Side-chain replacements in a minibinder against Holliday junction resolvase

Target, Holliday junction resolvase: MIDDKSPPGSYAEALKKPKQSKNVMRGRNNRRRGGNFERELVKDFEAYGLRCEKVPLSGATTYAKGDLDLYPGFDPDLVYKGEAKRKKSLPKFLTENLEGNDFLALREDRGKTLIVITLERFAELCQ

Starting minibinder: MTEREELIEKYKRIVKNLEGQAKLDKDKVKELEAAGENPDALEFFKRMYRKTLRMLKKAKKILKELEAQ

Here is the predicted structure of the unmutated complex.
């Protein structure tokens, strides 16, 4: 199903996702915020037409890598494992250098090159 | 092109892609049911088919709403 956050502008901003009641959220923000974000990510990928699932919390799979399985193609063996983290704010280095660009490429001197892109741009590439 | 027209074209593409994915999922489920040899793969494609149909229903609803504005 298409997520109500897909279109920029008035449609996406006019729709508000339900959250737990204010009383329940007070003492559990960080754990609840992480679980809600994972569900939001699944809905966001699905809105772009990409099949995605939360990794189930079971004894055998609870410690598997990643919080999410993304299936960008038809092949069942082609799965991208995703980790979801939500912060109140991100380092300015990431947000400032990504703003105005389609991607940010970064590397430690002895590391692999990483690519930072928005979910929208990533989903477009998958299609 | 207007923002509304861009959204309509975007959702038309999403609907078309999901319709194709649903057909492939359905055909794969039929193949695996006939073979009867791989229950894990069968369960996976059944799950994907149900998910794709849900996603398709929602995308079609949004497209219809955009076209009616």
């Amino acid at each position: 199903m298409i997520d109500d956050k897909s279109p920029p502008g008035s449609y996406a901003e006019a729709l508000k996702k339900p959250k737990q009641s204010k009383n329940v959220m007070r003492g559990r923000n960080n754990r609840r915020r992480g679980g809600n974000f994972e569900r939001e990510l699944v809905k966001d990928f699905e809105a772009y037409g990409l099949r995605c699932e939360k990794v189930p919390l079971s004894g055998a799979t609870t410690y598997a890598k990643g919080d999410l399985d993304l299936y960008p193609g038809f092949d069942p063996d082609l799965v991208y494992k995703g980790e979801a983290k939500r912060k109140k704010s991100l380092p300015k280095f990431l947000t400032e250098n990504l703003e105005g660009n389609d991607f940010l490429a970064l590397r430690e001197d002895r590391g692999k090159t990483l690519i930072v892109i928005t979910l929208e741009r990533f989903a477009e590439l998958c299609q | 092109m207007t923002e509304r027209e861009e959204l309509i074209e975007k959702y038309k593409r999403i609907v078309k892609n999901l319709e194709g994915q649903a057909k492939l999922d359905k055909d794969k489920v039929k193949e695996l049911e006939a073979a009867g040899e791989n229950p894990d793969a069968l369960e996976f494609f059944k799950r994907m088919y149900r998910k794709t149909l849900r996603m398709l229903k929602k995308a079609k609803k949004i497209l219809k709403e955009l076209e009616a504005q």

All structures and binding effects described here were model predictions, and experiments might show otherwise.

1. The first step made the replacements F44Y and R47Q in the starting binder, which served as the incumbent until a variant outperformed it. On the second helix, F44 had rested against target Y71, and R47 had formed a salt bridge with target E53. The pair was predicted to make binding weaker. The variant could not be placed reliably on the target. Neutral glutamine cannot form a salt bridge, a plausible cause, although the added hydroxyl at 44 may also have mattered.

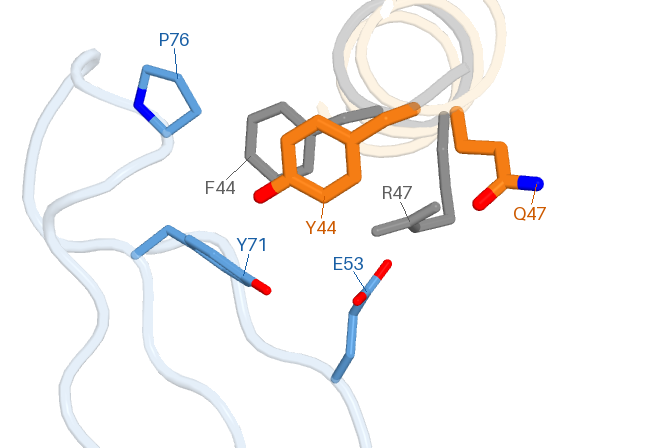
F44Y and R47Q are overlaid on the incumbent's pose near target E53, Y71 and P76, with old side chains gray, new ones orange and target residues blue. These views use one predicted model apiece and draw its polar contacts as dashes; the text counts only contacts that most of the models share.

2. R47W and K51E altered neighboring turns of that helix. Besides the bridge from R47 to target E53, the incumbent had K51 paired with target E46, lying along R51 and E53, and hydrogen-bonded to the C52 backbone. With these replacements, binding was expected to be poorer. No dependable pose emerged. Removing positive charges and bringing a carboxylate toward the target's glutamates probably turned attraction into repulsion.

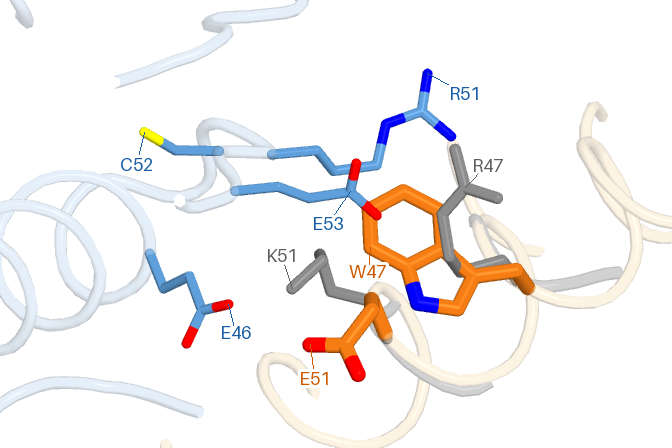
K51E and R47W are overlaid on the incumbent's pose beside target E46, R51, C52 and E53.

3. R47A, again at the partner of target E53, was combined with M48N, at a methionine lying against target R51 and Y71. When the pair was modeled, the complex was destabilized. Its arrangement was uncertain. Alanine offers no charge, and short, polar asparagine poorly imitates methionine's flexible nonpolar chain, so either could have been responsible.

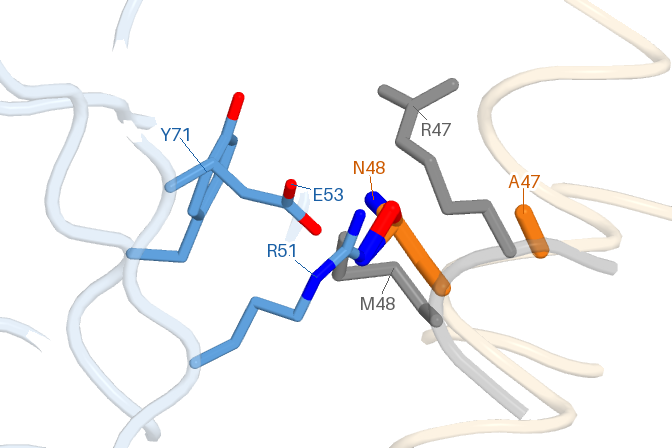
M48N and R47A are shown with target R51, E53 and Y71.

4. This step combined Q21N, L24F, D25F and M48Q. On the first helix, Q21 had grazed target G49 and R51, L24 had contacted F74, and D25 had bridged to R51; M48 had covered target R51 and Y71. Versus the incumbent, the variant was predicted to be about as good a binder, and it was not adopted. It bound in a different pose, with F24 against target E46, G49, L50 and R51. N21 and F25 made only glancing contact, and Q48 none that persisted. The new aromatic contact may have offset the losses.

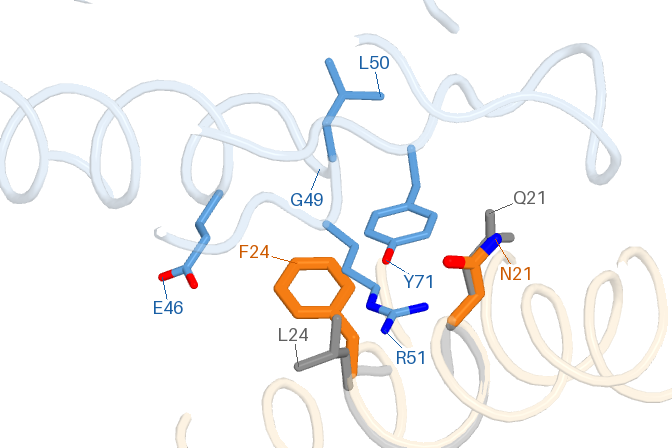
L24F and Q21N are shown near target E46, G49, L50, R51 and Y71, with the old binder overlaid on the new pose.

5. Y11E changed a binder tyrosine with no lasting target contact, and D25W changed the aspartate paired with target R51. Together they were predicted to weaken binding. The model found no convincing placement. Loss of the salt bridge may have contributed, but phenylalanine at 25 had been tolerated in the rearranged complex of step 4, so tryptophan's bulk or the new charge at 11 could also have been involved.

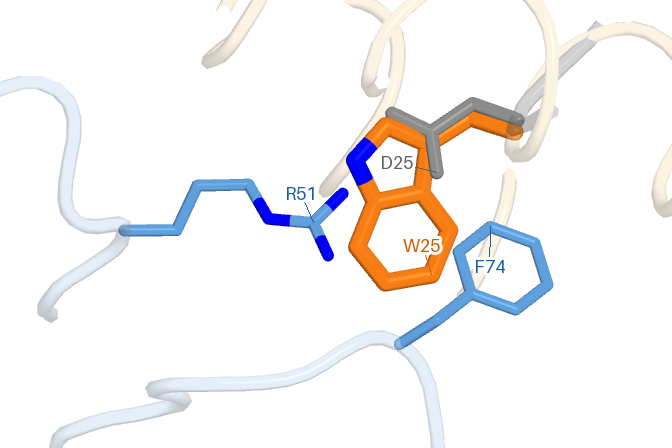
D25W is overlaid on the incumbent's pose near target R51 and F74.

6. M48N returned, now with K58E. M48 had lain against target R51 and Y71, whereas K58 had no persistent partner. Binding of this variant was likely to be poorer, according to the model. Its pose was unresolved. The shared result with step 3 cast suspicion on asparagine at 48, although K58E also made the helix facing the target's glutamates more negative.

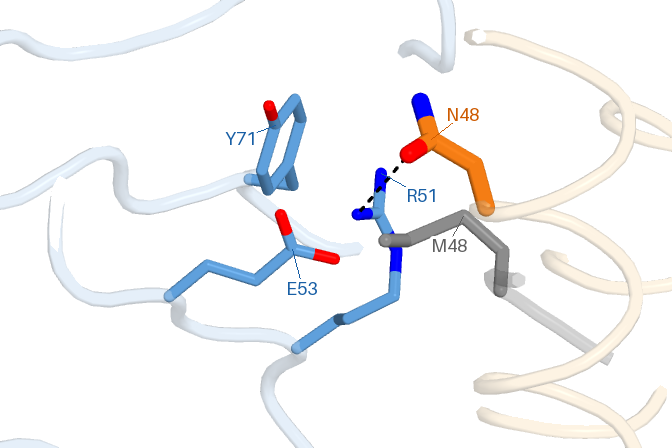
M48N is shown beside target R51, E53 and Y71.

7. E9A and K10M lay early in the first helix, where E9 had stayed clear of the target and K10 had leaned on target Y48. When both were modeled, the complex was stabilized, and the variant became the incumbent. The pose shifted, with M10 only brushing Y48 and A9 still unengaged. These local contacts did not explain the gain, which might have come from the repositioning or from alanine's preference for helices.

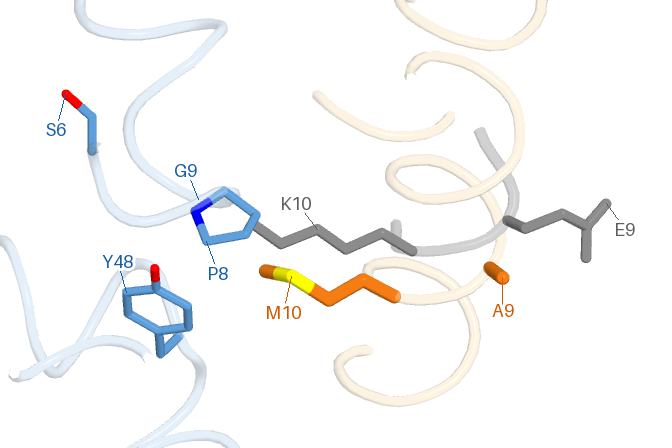
K10M and E9A are shown with target S6, P8, G9 and Y48.

8. Q21N and K51E were tried together. In the new incumbent, Q21 lay against target R51 and F74 and hydrogen-bonded to R51 and the G73 backbone, while K51 retained its contacts with target E46, R51, C52 and E53. Versus the incumbent, the variant was predicted to be a much weaker binder. It had no trustworthy pose. Charge reversal at 51 was the likelier cause, since it recurred from step 2 and Q21N had been tolerated in step 4, though the shorter amide might now have missed its partners.

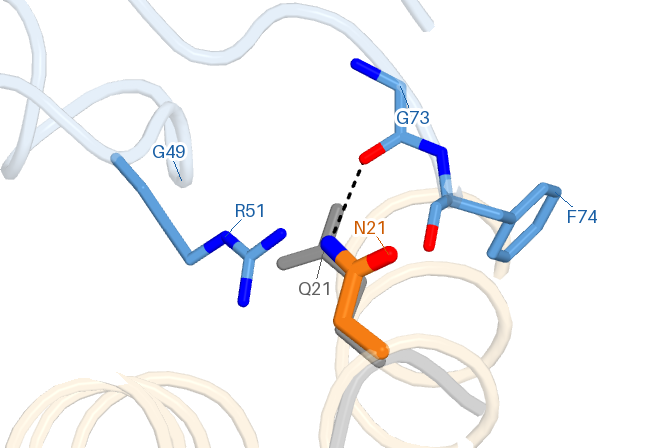
Q21N is shown among target G49, R51, G73 and F74.

9. The next replacements were L7F, I14L, L24I and T52V. The binder's L7, I14 and L24 had touched target Y11, Y48 and F74, respectively, and T52 had hydrogen-bonded to target R51. The set was predicted to make binding far weaker. The complex was left ill defined. Valine resembles threonine in shape but lacks its hydroxyl, and the other changes reshaped nonpolar contacts, so several modest mismatches may have accumulated.

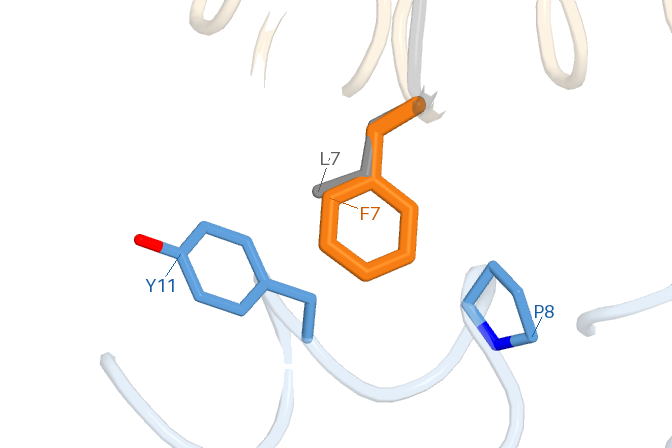
L7F is overlaid on the incumbent's pose near target P8 and Y11.

10. I14L was next joined by Q21H, R47I and Q69K. I14 had contacted target Y48, Q21 had hydrogen-bonded to R51 and G73, and R47 had paired with E53; the binder's terminal Q69 had been free. With these changes, binding was expected to be much poorer. No reliable arrangement was found. Isoleucine cannot pair with a glutamate, and histidine's rigid ring may not reproduce glutamine's hydrogen bonds, but the effects could not be separated.

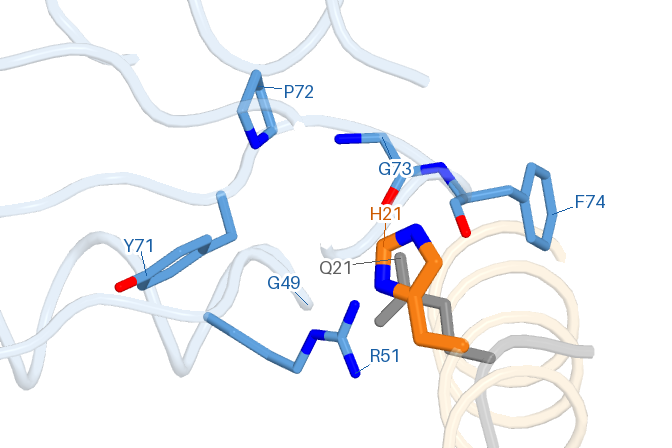
Q21H is overlaid on the incumbent's pose near target G49, R51, G73 and F74.

11. This step introduced L7Q, N17Y, E37D and F45R. L7 had touched target Y11, N17 had touched F74 and F45 had touched P76, while E37, in the binder's loop, had no partner. In the model, the complex was stabilized, and this variant became the incumbent. In a shifted pose, Y17 lay against target F74 and Q127 and hydrogen-bonded to the backbones of F74 and C126. R45 kept the P76 contact and added a salt bridge to target D75, while Q7 and D37 were unengaged.

Elsewhere, the binder's Q21 exchanged target R51 for the F74 backbone, L24 reached D75, F44 reached P76, and K51 lost its bond to C52. Tyrosine and arginine each combine a broad packing surface with a polar tip, which probably suited this target loop, although neither was tested alone.

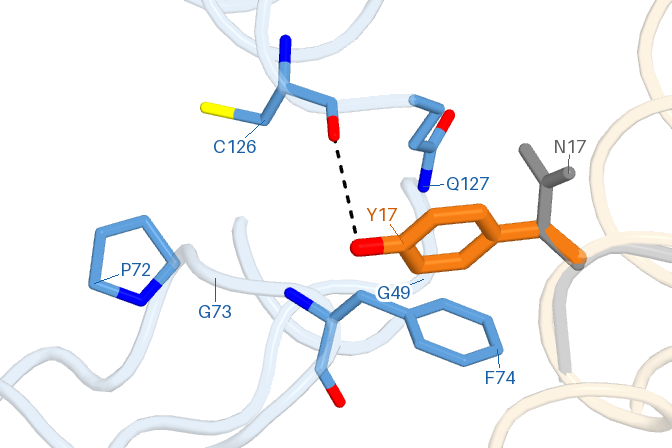
N17Y is shown near target G73, F74, C126 and Q127, with the old binder overlaid on the new pose.

12. D40S and M55P both fell in the second helix. D40 had made no sustained contact, whereas M55 had spanned target E46, G49, L50 and R51. Versus the incumbent, the variant was probably the weaker binder, as modeled. S40 remained free and P55 reached only E46. As the pose shifted, Q21 lost its bond to target F74, and K51 traded a bridge to target E53 for the C52 backbone. Proline's short reach and tendency to distort helices offered a likely explanation.

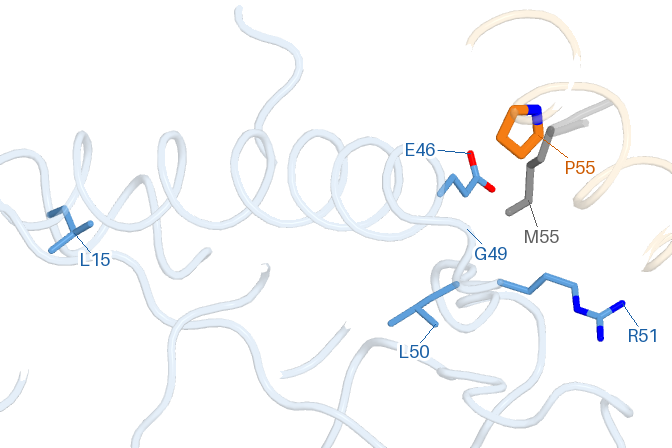
M55P is shown with target L15, E46, G49, L50 and R51.

13. E3D and E6K changed glutamates near the binder's N-terminus, neither in steady contact with the target. The pair was predicted to make binding stronger and was carried into the incumbent. Neither new residue engaged the target, so contacts gave no explanation. The reduced negative charge may have helped indirectly.

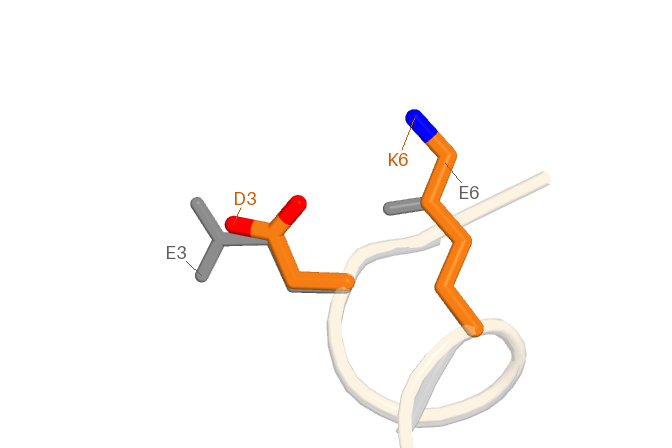
E3D and E6K are shown with the old binder overlaid on the new pose, with no target residue near enough to draw.

14. L18F and R47H changed a leucine seated against target G49 and the arginine bridged to target E53. Once they were made, binding was expected to be much poorer. The variant could not be positioned with confidence. Phenylalanine may have crowded the close approach to the glycine, and histidine, shorter and mostly neutral, was unlikely to sustain the bridge.

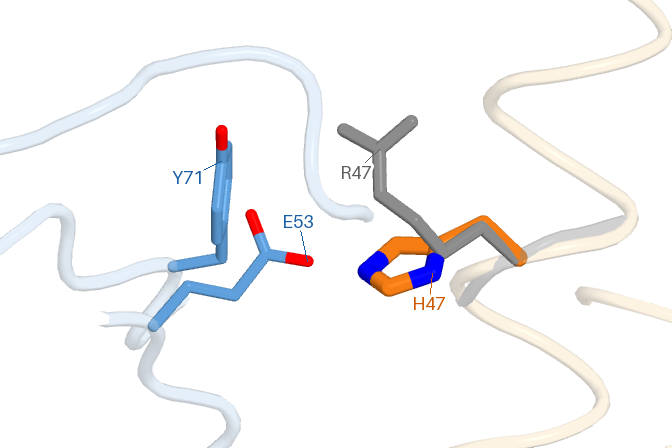
R47H is overlaid on the incumbent's pose beside target E53 and Y71.

15. R45K and M55L both preserved side-chain class. R45 had engaged target D75 and P76, and M55 had covered target E46 and G49 through R51. When the pair was modeled, the complex was greatly destabilized. K45 still touched P76 but lost D75 and lay near the like charge of target R51, while L55 retained only E46. The binder's Y17 and Q21 gained contact with target L50 and R51, respectively, but Y17 lost its bond to F74, and M10 lost target Y48 and E120. Arginine's broad charged group and methionine's unbranched reach may thus have mattered beyond charge and hydrophobicity.

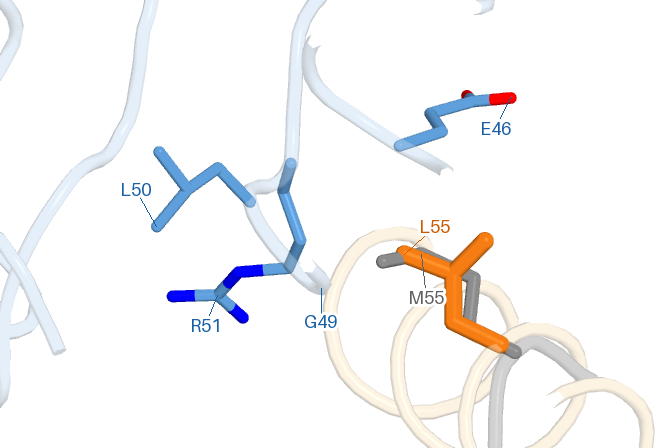
M55L is shown near target E46, G49, L50 and R51, with the old binder overlaid on the new pose.

16. Y11F and Y17L replaced binder tyrosines. Y11 had skimmed target A47, while Y17 had contacted target F74 and Q127 and bonded to the F74 and C126 backbones. Versus the incumbent, the variant was predicted to be the weaker binder. F11 still skimmed A47, but L17 lay against target G49 and G73 without hydrogen bonds. M10 also lost target Y48 and E120, and Q21 its bond to F74. The loss of tyrosine's reach and hydroxyl at 17 seemed the likelier cause.

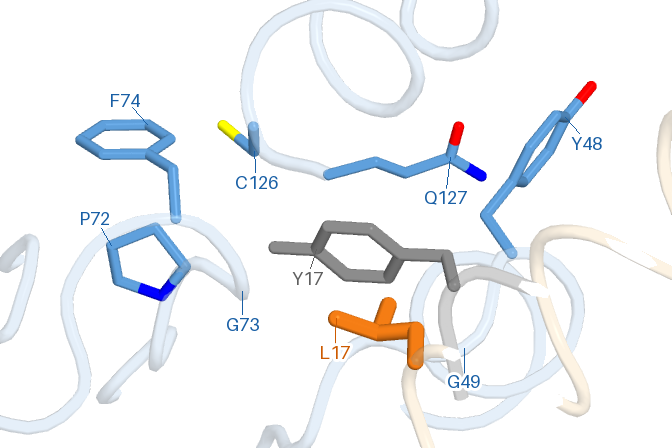
Y17L is shown among target G49, G73, F74, C126 and Q127.

17. Q21L and D25A were made where Q21 had bonded to the target's G73 and F74 backbones and D25 had paired with target R51. They were predicted to make binding far weaker. No well-defined pose remained. Neither new side chain can hydrogen-bond, so the first helix had probably lost polar anchors that set its position.

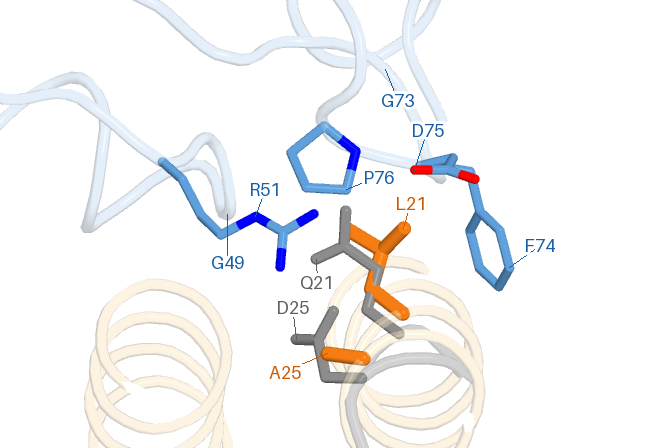
Q21L and D25A are overlaid on the incumbent's pose near target R51, G73, F74 and D75.

18. This step combined D3E, Y17N, F44Y and R45F. D3 had been free, Y17 had engaged target F74, C126 and Q127, F44 had rested on Y71 and P76, and R45 had met D75 and P76. With these replacements, binding was expected to be much poorer. The placement was again uncertain. Reverting 17 and 45 presumably undid the polar contacts gained in step 11, though F44Y, also present in step 1, may have contributed.

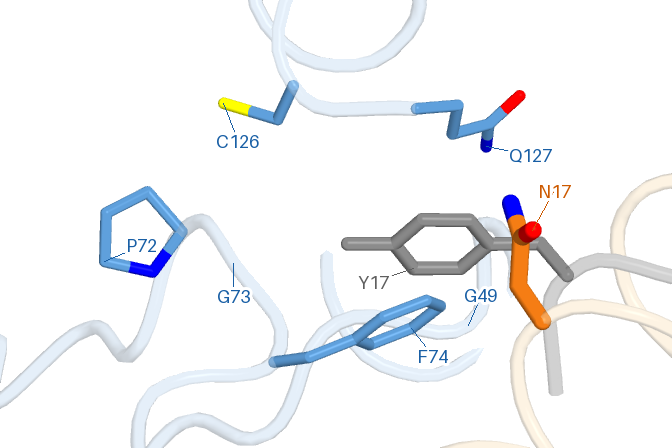
Y17N is shown near target G73, F74, C126 and Q127.

The best design overall came from step 13 and carried E3D, E6K, L7Q, E9A, K10M, N17Y, E37D and F45R. It was predicted to bind far better than the starting design, with a confidently modeled interface.

Final minibinder: MTDREKQIAMYKRIVKYLEGQAKLDKDKVKELEAAGDNPDALEFRKRMYRKTLRMLKKAKKILKELEAQ

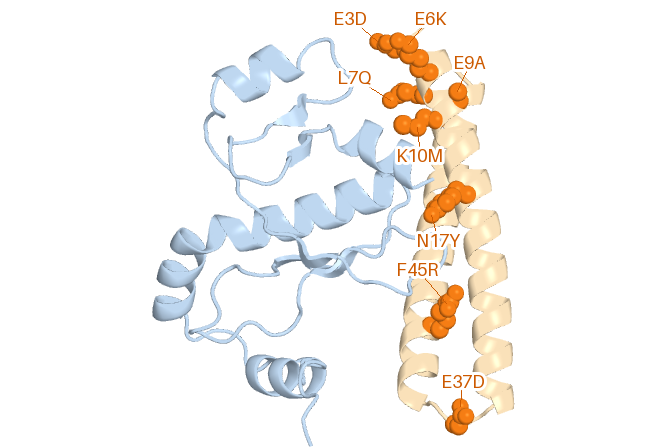
The final complex is shown with the target pale blue, the binder pale orange and side chains that differ from the start as orange spheres.

The predictions favored a binder that met the target's charges with opposite ones: R47, K51 and R54 facing target E46 and E53, D25 facing target R51, and arginine at 45 facing target D75. They also favored side chains able to hydrogen-bond, with tyrosine at 17 and glutamine at 21 reaching the target's backbone around F74, T52 meeting target R51, and R13 meeting target Q127. Nonpolar residues completed the interface, with M10 and I14 on target Y48, L18 on G49, L24 on F74, F44 on Y71 and P76, and flexible methionines at 48 and 55 around target R51.

The predictions argued against a negative charge at 51, loss of arginine at 45 or 47, asparagine at 48, proline or leucine at 55, and removal of the polar groups at 17, 21 and 25 within this pose. Even chemically conservative replacements often fared poorly in the model. Because every step changed several residues, these preferences remained inferences from combinations.